# Binding a mixed helix and strand surface on a Pseudomonas NIPSNAP protein

This site on a NIPSNAP family protein from Pseudomonas posed a problem of mixed chemistry. Small nonpolar side chains lay beside glutamates on its helices, while aromatic rings and arginines lined the region between helices and strands. A binder had to cover the greasy surface without stripping water from polar groups and leaving them unpaired.

Target sequence: MITCHVKYVIDPYQVAAFERYSRQWIGIVTRLGGYHHGYFLPAEGANNIAYCMFSFASLADYERYRQQSAQDAECVGLVEEATELKFIVSYERSFLRPVLE

Starting design, a 66-residue minibinder with two helices: NAFNSAMSPEQQEFAAMMVRILRARRERRRRRRAQGELSEEEEEEIEEEEKEDAMITLMLLDMLQQ

The predicted pose of the binder on its target:
């Protein structure tokens, strides 16, 4: 199993747009064979930091997800929206080996 | 491990241009289909363009770390 962890720096004036984006991505990852652990948006403290984590059984499953998402109409719309609105300022992505037991 | 990553002004402009291209191509395909039945050659050309657009979308997804 492999876990993708992303720390986002987001536009604090567009948190609502990032939240809508996040809700749709949870559904997309799930239906494309992933295990989404959720998005975590600013509540107290910094107003512009968010996190997400999702997992796949293997890197092969992750790569299949990427290829499928590139042809998915919902994903295409989300990518275009995020590109236009620029609510994601920067990111830091890590691929992690989970320890669950 | 992973480093903080932000799109440069050049990358942002490139991404915006790619979105415009994707939308124009999608609208052109929609209009062509609305005009009537496609020839086999037209169907093949549209399929090839859709494959190219999927590659562009994958590149944009990588820029968003999704």
């Amino acid at each position: 199993m492999i876990t993708c962890h992303v720390k986002y720096v987001i536009d604090p004036y567009q948190v609502a747009a990032f939240e809508r984006y996040s809700r749709q991505w949870i559904g997309i990852v799930t239906r494309l064979g992933g295990y989404h652990h959720g998005y975590f948006l600013p509540a107290e403290g910094a107003n512009n930091i968010a996190y997400c984590m999702f997992s796949f059984a293997s890197l092969a499953d992750y790569e299949r997800y990427r290829q499928q998402s590139a042809q998915d109409a919902e994903c295409v719309g989300l990518v275009e929206e995020a590109t236009e609105l620029k609510f994601i300022v920067s990111y830091e992505r890590s691929f992690l080996r989970p320890v669950l037991e | 491990n992973a480093f903080n990553s932000a799109m440069s002004p050049e990358q942002q402009e490139f991404a915006a241009m790619m979105v415009r291209i994707l939308r124009a191509r999608r609208e052109r395909r929609r209009r062509r289909r609305a005009q009537g039945e496609l020839s086999e050659e037209e169907e093949e050309e549209i399929e090839e363009e859709e494959k190219e657009d999927a590659m562009i979308t994958l590149m944009l997804l990588d820029m968003l770390q999704q």

Nothing here was measured in an experiment; both the structures and the effects on binding were predicted by computation. Every change refers to the binder, and each variant was built from and compared with the current lead, initially the starting design.

## 1. A2N/S5G

A2N/S5G left predicted binding about the same, and neither change was kept. In the binder's N-terminal loop, position 2 traded a faint contact with target E92 for one with target R93. Glycine lost the packing of binder S5 against target Y91 but preserved the hydrogen bond between their backbones, which needs no side chain.

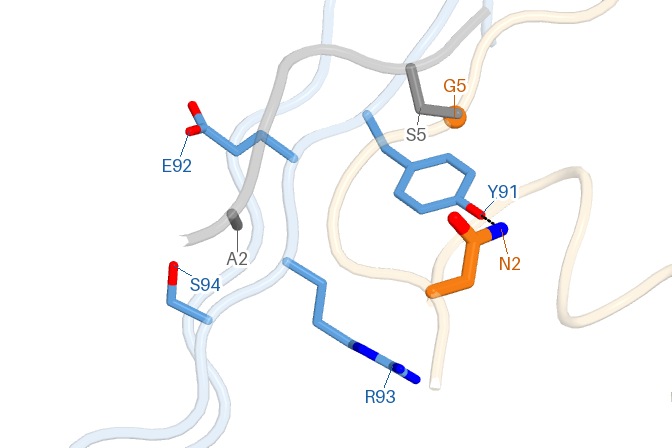
S5G and A2N are shown near target Y91, E92 and R93, with old side chains in gray, new ones in orange and target residues in blue. Each close-up shows one of several predicted models, with close polar atoms joined by dashes; the text goes by what most predictions agree on, which may be fewer bonds.

## 2. L61I/D62W

L61I/D62W was strongly disfavored by the calculation and was dropped. On the binder's second helix, L61 had rested against target W25, S69, A70 and V79, while D62 had formed a salt bridge with target R66. The variant could not be placed reliably. Replacing a paired carboxylate with a bulky, neutral indole was a plausible cause, though this pair did not isolate it.

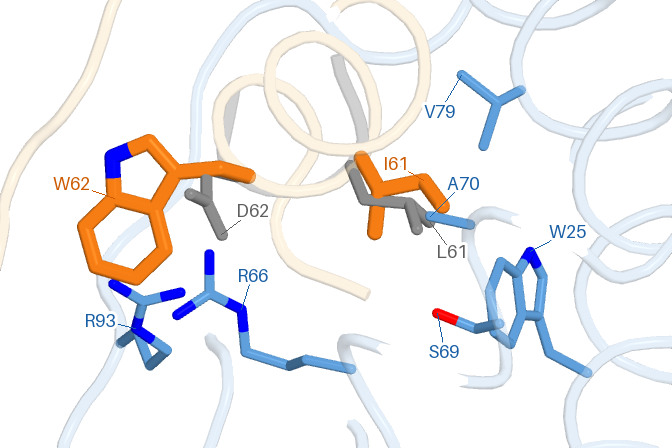
L61I and D62W are shown with target W25, R66, A70, V79 and R93.

## 3. L60Y/Q65R

With L60Y/Q65R, the modelled interaction became much weaker, so the starting design remained the current lead. Binder L60 had covered target V79 from the second helix, and Q65 in the binder's tail had hydrogen-bonded to target Y91 and R93. No dependable bound arrangement emerged. Tyrosine may have fitted poorly over the valine, or the new arginine may have been repelled by target R93.

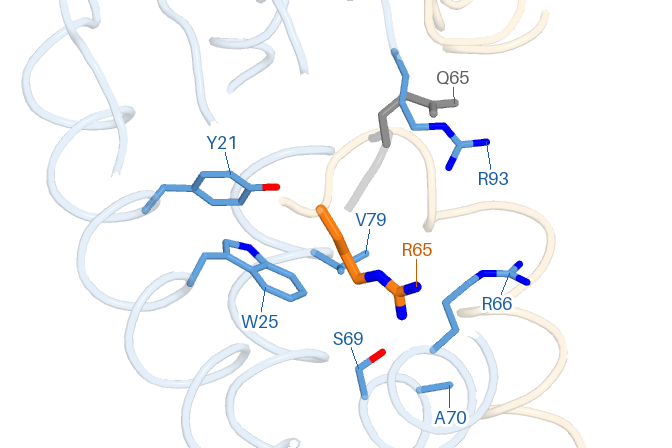
Q65R is shown near target Y21, W25, R66 and R93, with the variant laid onto the earlier design's pose.

## 4. L61I/L64I

L61I/L64I was predicted to be harmless, but offered no gain and was not retained. On the second helix, binder I61 kept only target V79 among leucine's partners, while binder I64 still met target V79 and A82. Tolerance of L61I here suggested that D62W had been the larger problem in variant 2.

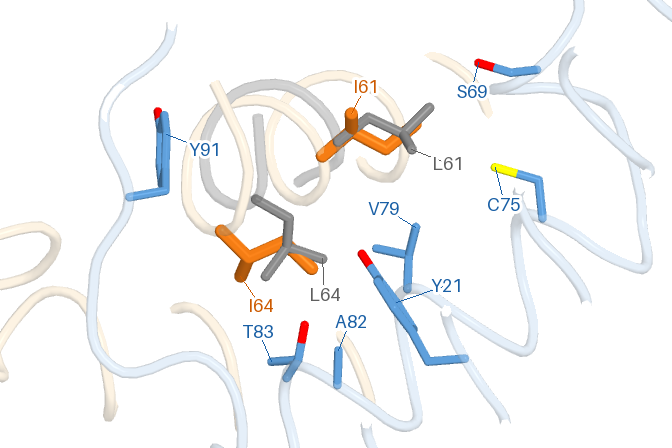
L64I and L61I are shown with target S69, V79, A82 and T83.

## 5. M7R/R26Y/T57F

M7R/R26Y/T57F was predicted to diminish binding sharply and was discarded. Binder M7 in the N-terminal loop had only grazed target V89, but R26 on the first helix had paired with target E80, and T57 on the second had sat against target A70. The new pose was too uncertain to interpret. Losing the salt bridge or forcing a ring into a threonine's space could each have contributed.

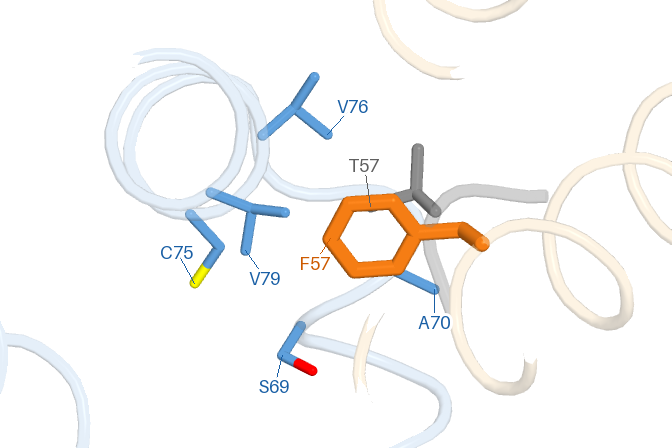
T57F is shown beside target S69, A70, V76 and V79.

## 6. A16L/Q65G

A16L/Q65G was predicted to strengthen binding and became the current lead. On the first helix, binder A16 had scarcely reached target T83, whereas leucine lay against both T83 and E84. In the tail, glycine gave up the glutamine's hydrogen bonds to target Y91 and R93.

Nearby, binder D62 gained a salt bridge to target R93, binder L64 reached target I88, and binder Q66 gained a hydrogen bond to target Y21. Leucine may have filled a gap while glycine let the tail settle differently, but their contributions could not be separated.

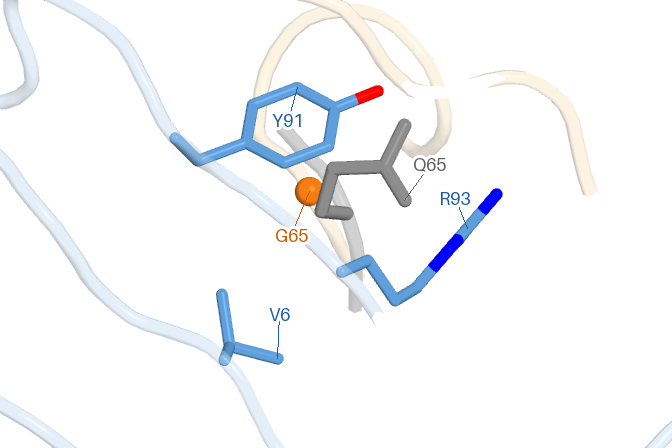
Q65G is shown with target V6, Y91 and R93.

## 7. A2P/S5G/L22N

The calculation favored A2P/S5G/L22N, and all three changes were carried forward. Binder P2 had no persistent contact where alanine had brushed target Y91, and binder G5 kept the backbone hydrogen bond to that tyrosine. Position 22 on the first helix stayed at the fringe of target E80. These contacts did not explain the gain, although proline might have helped by restricting the loop.

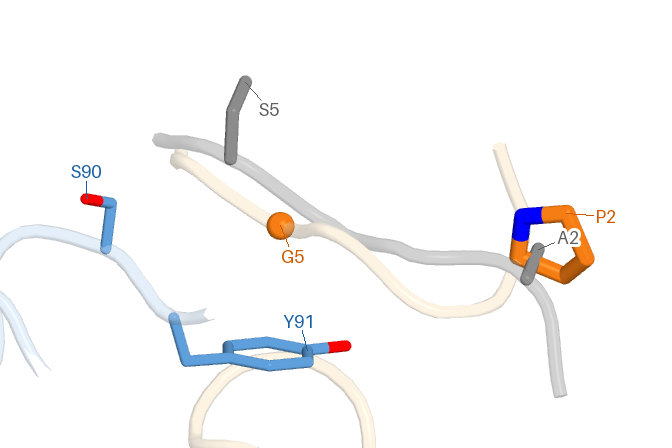
S5G and A2P are shown near target S90 and Y91.

## 8. L58D/L60P

L58D/L60P was predicted to be very harmful and was set aside. Binder L58 had lain across target R66, Q67 and A70, with binder L60 against target V79, and the variant had no trustworthy placement. Both changes removed nonpolar bulk. Proline, which lacks a backbone amide hydrogen, may also have disrupted the second helix.

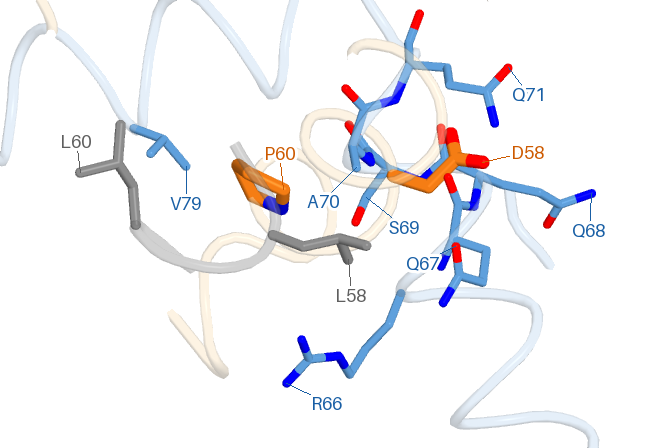
L58D and L60P are shown near target R66, Q67, A70 and V79, with the variant laid onto the earlier design's pose.

## 9. N4Q/Q12E

N4Q/Q12E made no appreciable difference to the modelled interaction, and the current lead stood. Binder Q4 kept asparagine's contact with target E92 and added hydrogen bonds involving target Y91 and R93. On the first helix, binder E12 turned a marginal contact with target K86 into a salt bridge, while binder Q66 lost its packing against target Y21. The new polar pairs may have done little more than repay the cost of displacing water.

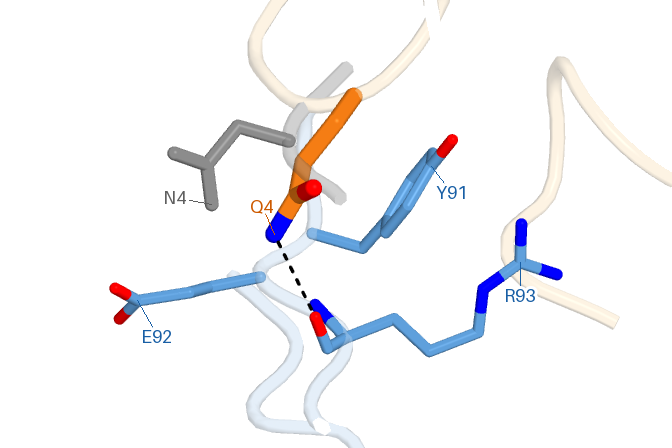
N4Q is shown alongside target Y91, E92 and R93.

## 10. F3W/L64A

F3W/L64A was predicted to weaken binding and was not kept. Tryptophan in the N-terminal loop, like phenylalanine before it, only skimmed the target near Y91. Binder L64 had nestled among target V79, A82 and I88, whereas alanine made only glancing contacts. Underfilling this nonpolar recess seemed the likelier cause, though binder Q66 also lost packing against target Y21.

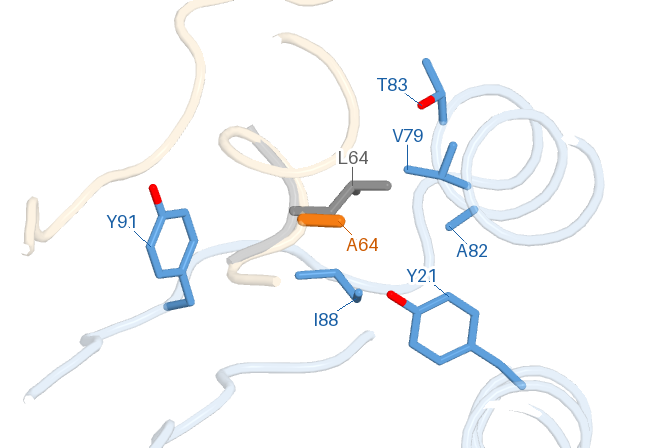
L64A is shown among target Y21, V79, A82, I88 and Y91.

## 11. A6D/G65A

The calculation was indifferent to A6D/G65A, so the current lead was unchanged. Binder D6 in the N-terminal loop met target S90 more closely than alanine had, and the methyl of binder A65 firmed up glycine's loose contacts with target V6, Y8 and Y91. Binder P2 and F3 also engaged target R93. Why the added contacts brought no benefit was unclear.

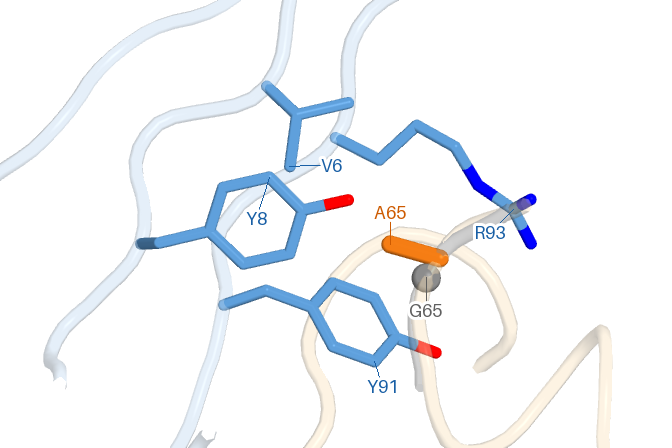
G65A is shown with target V6, Y8, Y91 and R93.

## 12. T57V/L61M

With T57V/L61M, the modelled interaction got stronger, and this variant became the current lead. Valine replaced threonine's hydroxyl with a methyl, keeping contact with target A70 and adding V76. Binder M61 stayed against target V79 but exchanged leucine's contacts with target W25 and A70 for R66 and S69. A compact nonpolar side chain plausibly suited the alanine and valine patch, and methionine's flexibility may have eased the fit of the second helix. Neither was tested alone.

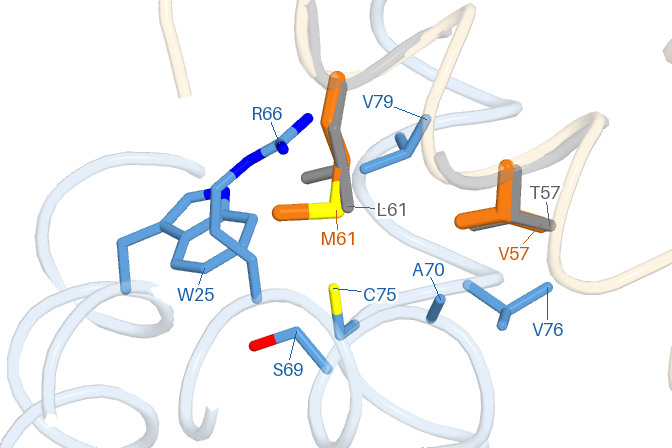
L61M and T57V are shown with target W25, R66, S69, A70, V76 and V79.

## 13. N4A/Q66E

N4A/Q66E was neutral for predicted binding and was not adopted. Binder A4 lost contact with target E92. At the binder's C-terminus, glutamate kept glutamine's hydrogen bonds to target Y8 and Y21 and bonded to W25 in place of Y39, consistent with their similar shapes. Other contacts lapsed, including the backbone bond from binder G5 to target Y91, so gains and losses may have cancelled.

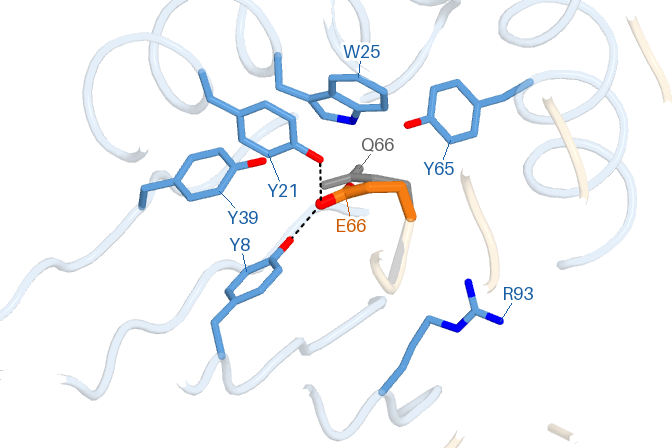
Q66E is shown among target Y8, Y21, W25, Y39 and R93.

## 14. A54Y/L64W/Q66L

A54Y/L64W/Q66L was predicted to weaken binding greatly and was dropped. On the second helix, binder Y54 extended alanine's contact with target A70 to Q67 and Q71, while binder W64 left target V79 and hydrogen-bonded to T83. Binder L66 still lay against target Y21 and W25 but could not reproduce glutamine's hydrogen bonds to target Y8, Y21 and Y39. Poorly satisfied hydroxyls, or strain from the added rings, may have outweighed the new contacts.

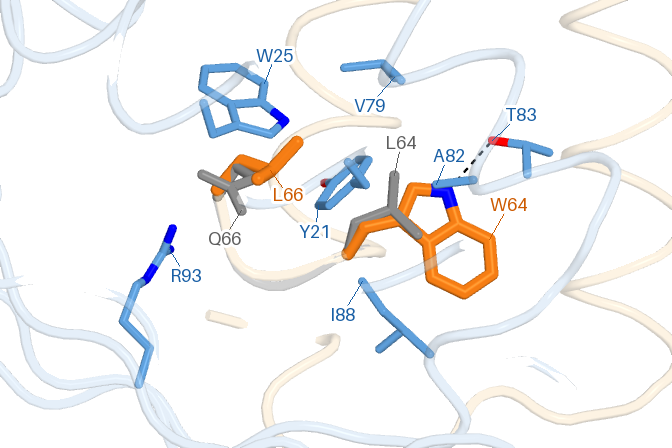
Q66L and L64W are shown with target Y21, W25, V79, A82, T83 and I88.

## 15. A15I/V19I/R26M

The calculation heavily disfavored A15I/V19I/R26M, and these first-helix changes were discarded. Binder I15 lost alanine's faint contact with target T83, and binder I19 retained target E80 but no longer reached T83 or E84. Binder M26 lay against target D72, A73 and V76 instead of pairing with E80.

Binder R20 formed new salt bridges to target E80 and E84, while the N-terminal loop lost contacts with target Y91 and E92. Such scattered effects suggested that the helix had shifted, through added bulk or loss of the R26 salt bridge.

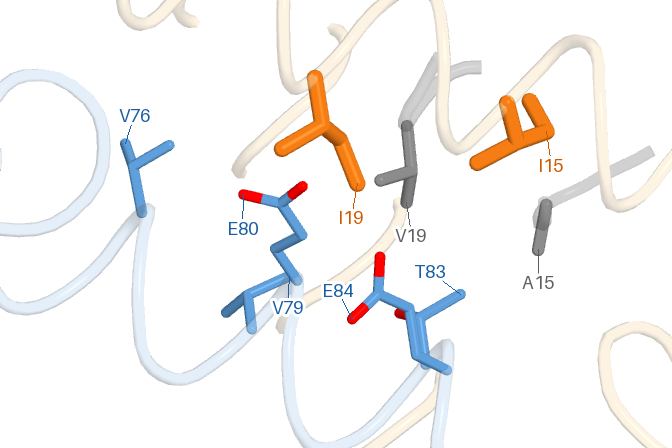
V19I and A15I are shown near target E80, T83 and E84.

## 16. L58I/L60M

L58I/L60M made the modelled interaction weaker and was not retained. Binder I58 kept target A70 but lost leucine's packing and backbone hydrogen bond with target R66. Binder M60 still covered target V79, while binder L16 lost contact with target T83. Isoleucine branches closer to the backbone than leucine and may have fitted position 58 less well, although methionine could have shared the cost.

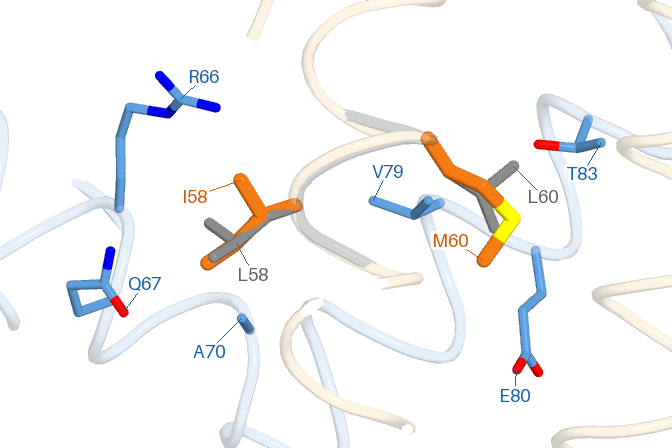
L58I and L60M are shown with target R66, A70, V79 and T83.

## 17. L58F/L60S

L58F/L60S was predicted to diminish binding severely, leaving the current lead in place. Binder F58 preserved leucine's contacts with target R66 and A70 and added Q67, but binder S60 hardly reached target V79. Binder Q66 also lost packing against target Y21. Exchanging the leucine over V79 for a small polar residue was the more apparent liability, though it was not isolated.

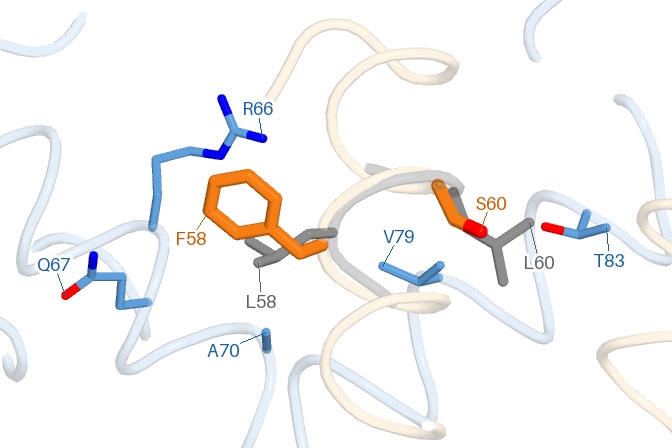
L58F and L60S are shown beside target R66, Q67, A70 and V79.

## 18. L64I/Q66Y

L64I/Q66Y was predicted to be harmful and was set aside. Binder I64 held target V79 but lost A82 and I88. Binder Y66 lay among target Y21, W25 and F54 and hydrogen-bonded to Y39, but lacked glutamine's bonds to target Y8 and Y21. Since L64I had been tolerated in variant 4, the tyrosine was the likelier cause, although that test preceded leucine's contact with target I88.

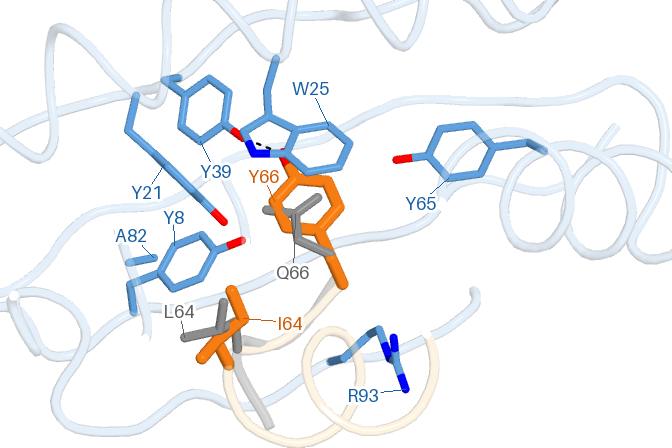
Q66Y and L64I are shown with target Y8, Y21, W25, Y39 and A82.

## 19. N4S/N22L

N4S/N22L was predicted to boost binding, and both changes were kept. Binder S4 met target E92 as asparagine had, and the restored L22 remained only marginally in contact with target E80. Binder Q66 lost its hydrogen bonds with target Y39 and Y62. The contacts did not account for the improvement, and because opposite changes at position 22 had each appeared in a favored variant, no preference there was established.

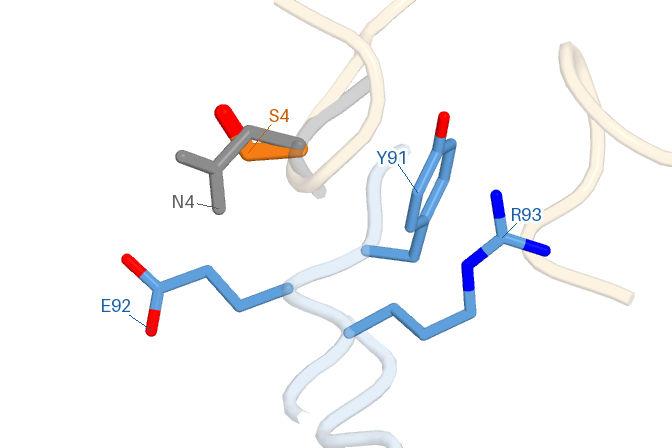
N4S is shown near target Y91, E92 and R93.

## The resulting design

Variant 19 was the best design overall. It carried A2P/N4S/S5G/A16L/T57V/L61M/Q65G, had a confidently modelled interface, and was strongly favored over the starting design by the calculation.

Final sequence: NPFSGAMSPEQQEFALMMVRILRARRERRRRRRAQGELSEEEEEEIEEEEKEDAMIVLMLMDMLGQ

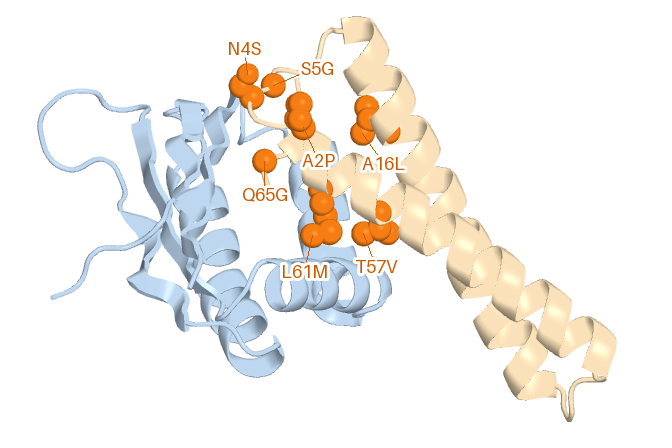
The whole final complex is shown with the target in pale blue, the binder in pale orange and side chains that differ from the start as orange spheres.

## What the predictions favored at this site

On the binder's second helix, the predictions favored aliphatic side chains of moderate size: V57 against target A70 and V76, L58 against target R66 and A70, L60 over target V79, M61 beside target S69, and L64 among target V79, A82 and I88. On the first helix, binder L16 and V19 covered the surface around target T83 and E84. Complementary charges flanked these contacts, with binder R23 and R26 facing the acidic patch of target E80 and E84, and binder D62 pairing with target R66 and R93.

In the binder's tail, the calculation supported glycine or alanine at 65, followed by glutamine or glutamate at 66 to hydrogen-bond with target Y8 and Y21. The N-terminal loop held target Y91 and R93 through its backbone and accepted varied side chains.

Disfavored variants included those that removed binder R26 or D62, replaced L58 or L60, put a ring at 57, placed alanine or tryptophan at 64, or put leucine or tyrosine at 66. Each came with other changes, so these cautions remained inferences. Overall, the predictions favored closely fitting nonpolar side chains with their neighboring salt bridges and hydrogen bonds preserved, and did not reliably reward extra bulk or extra contacts.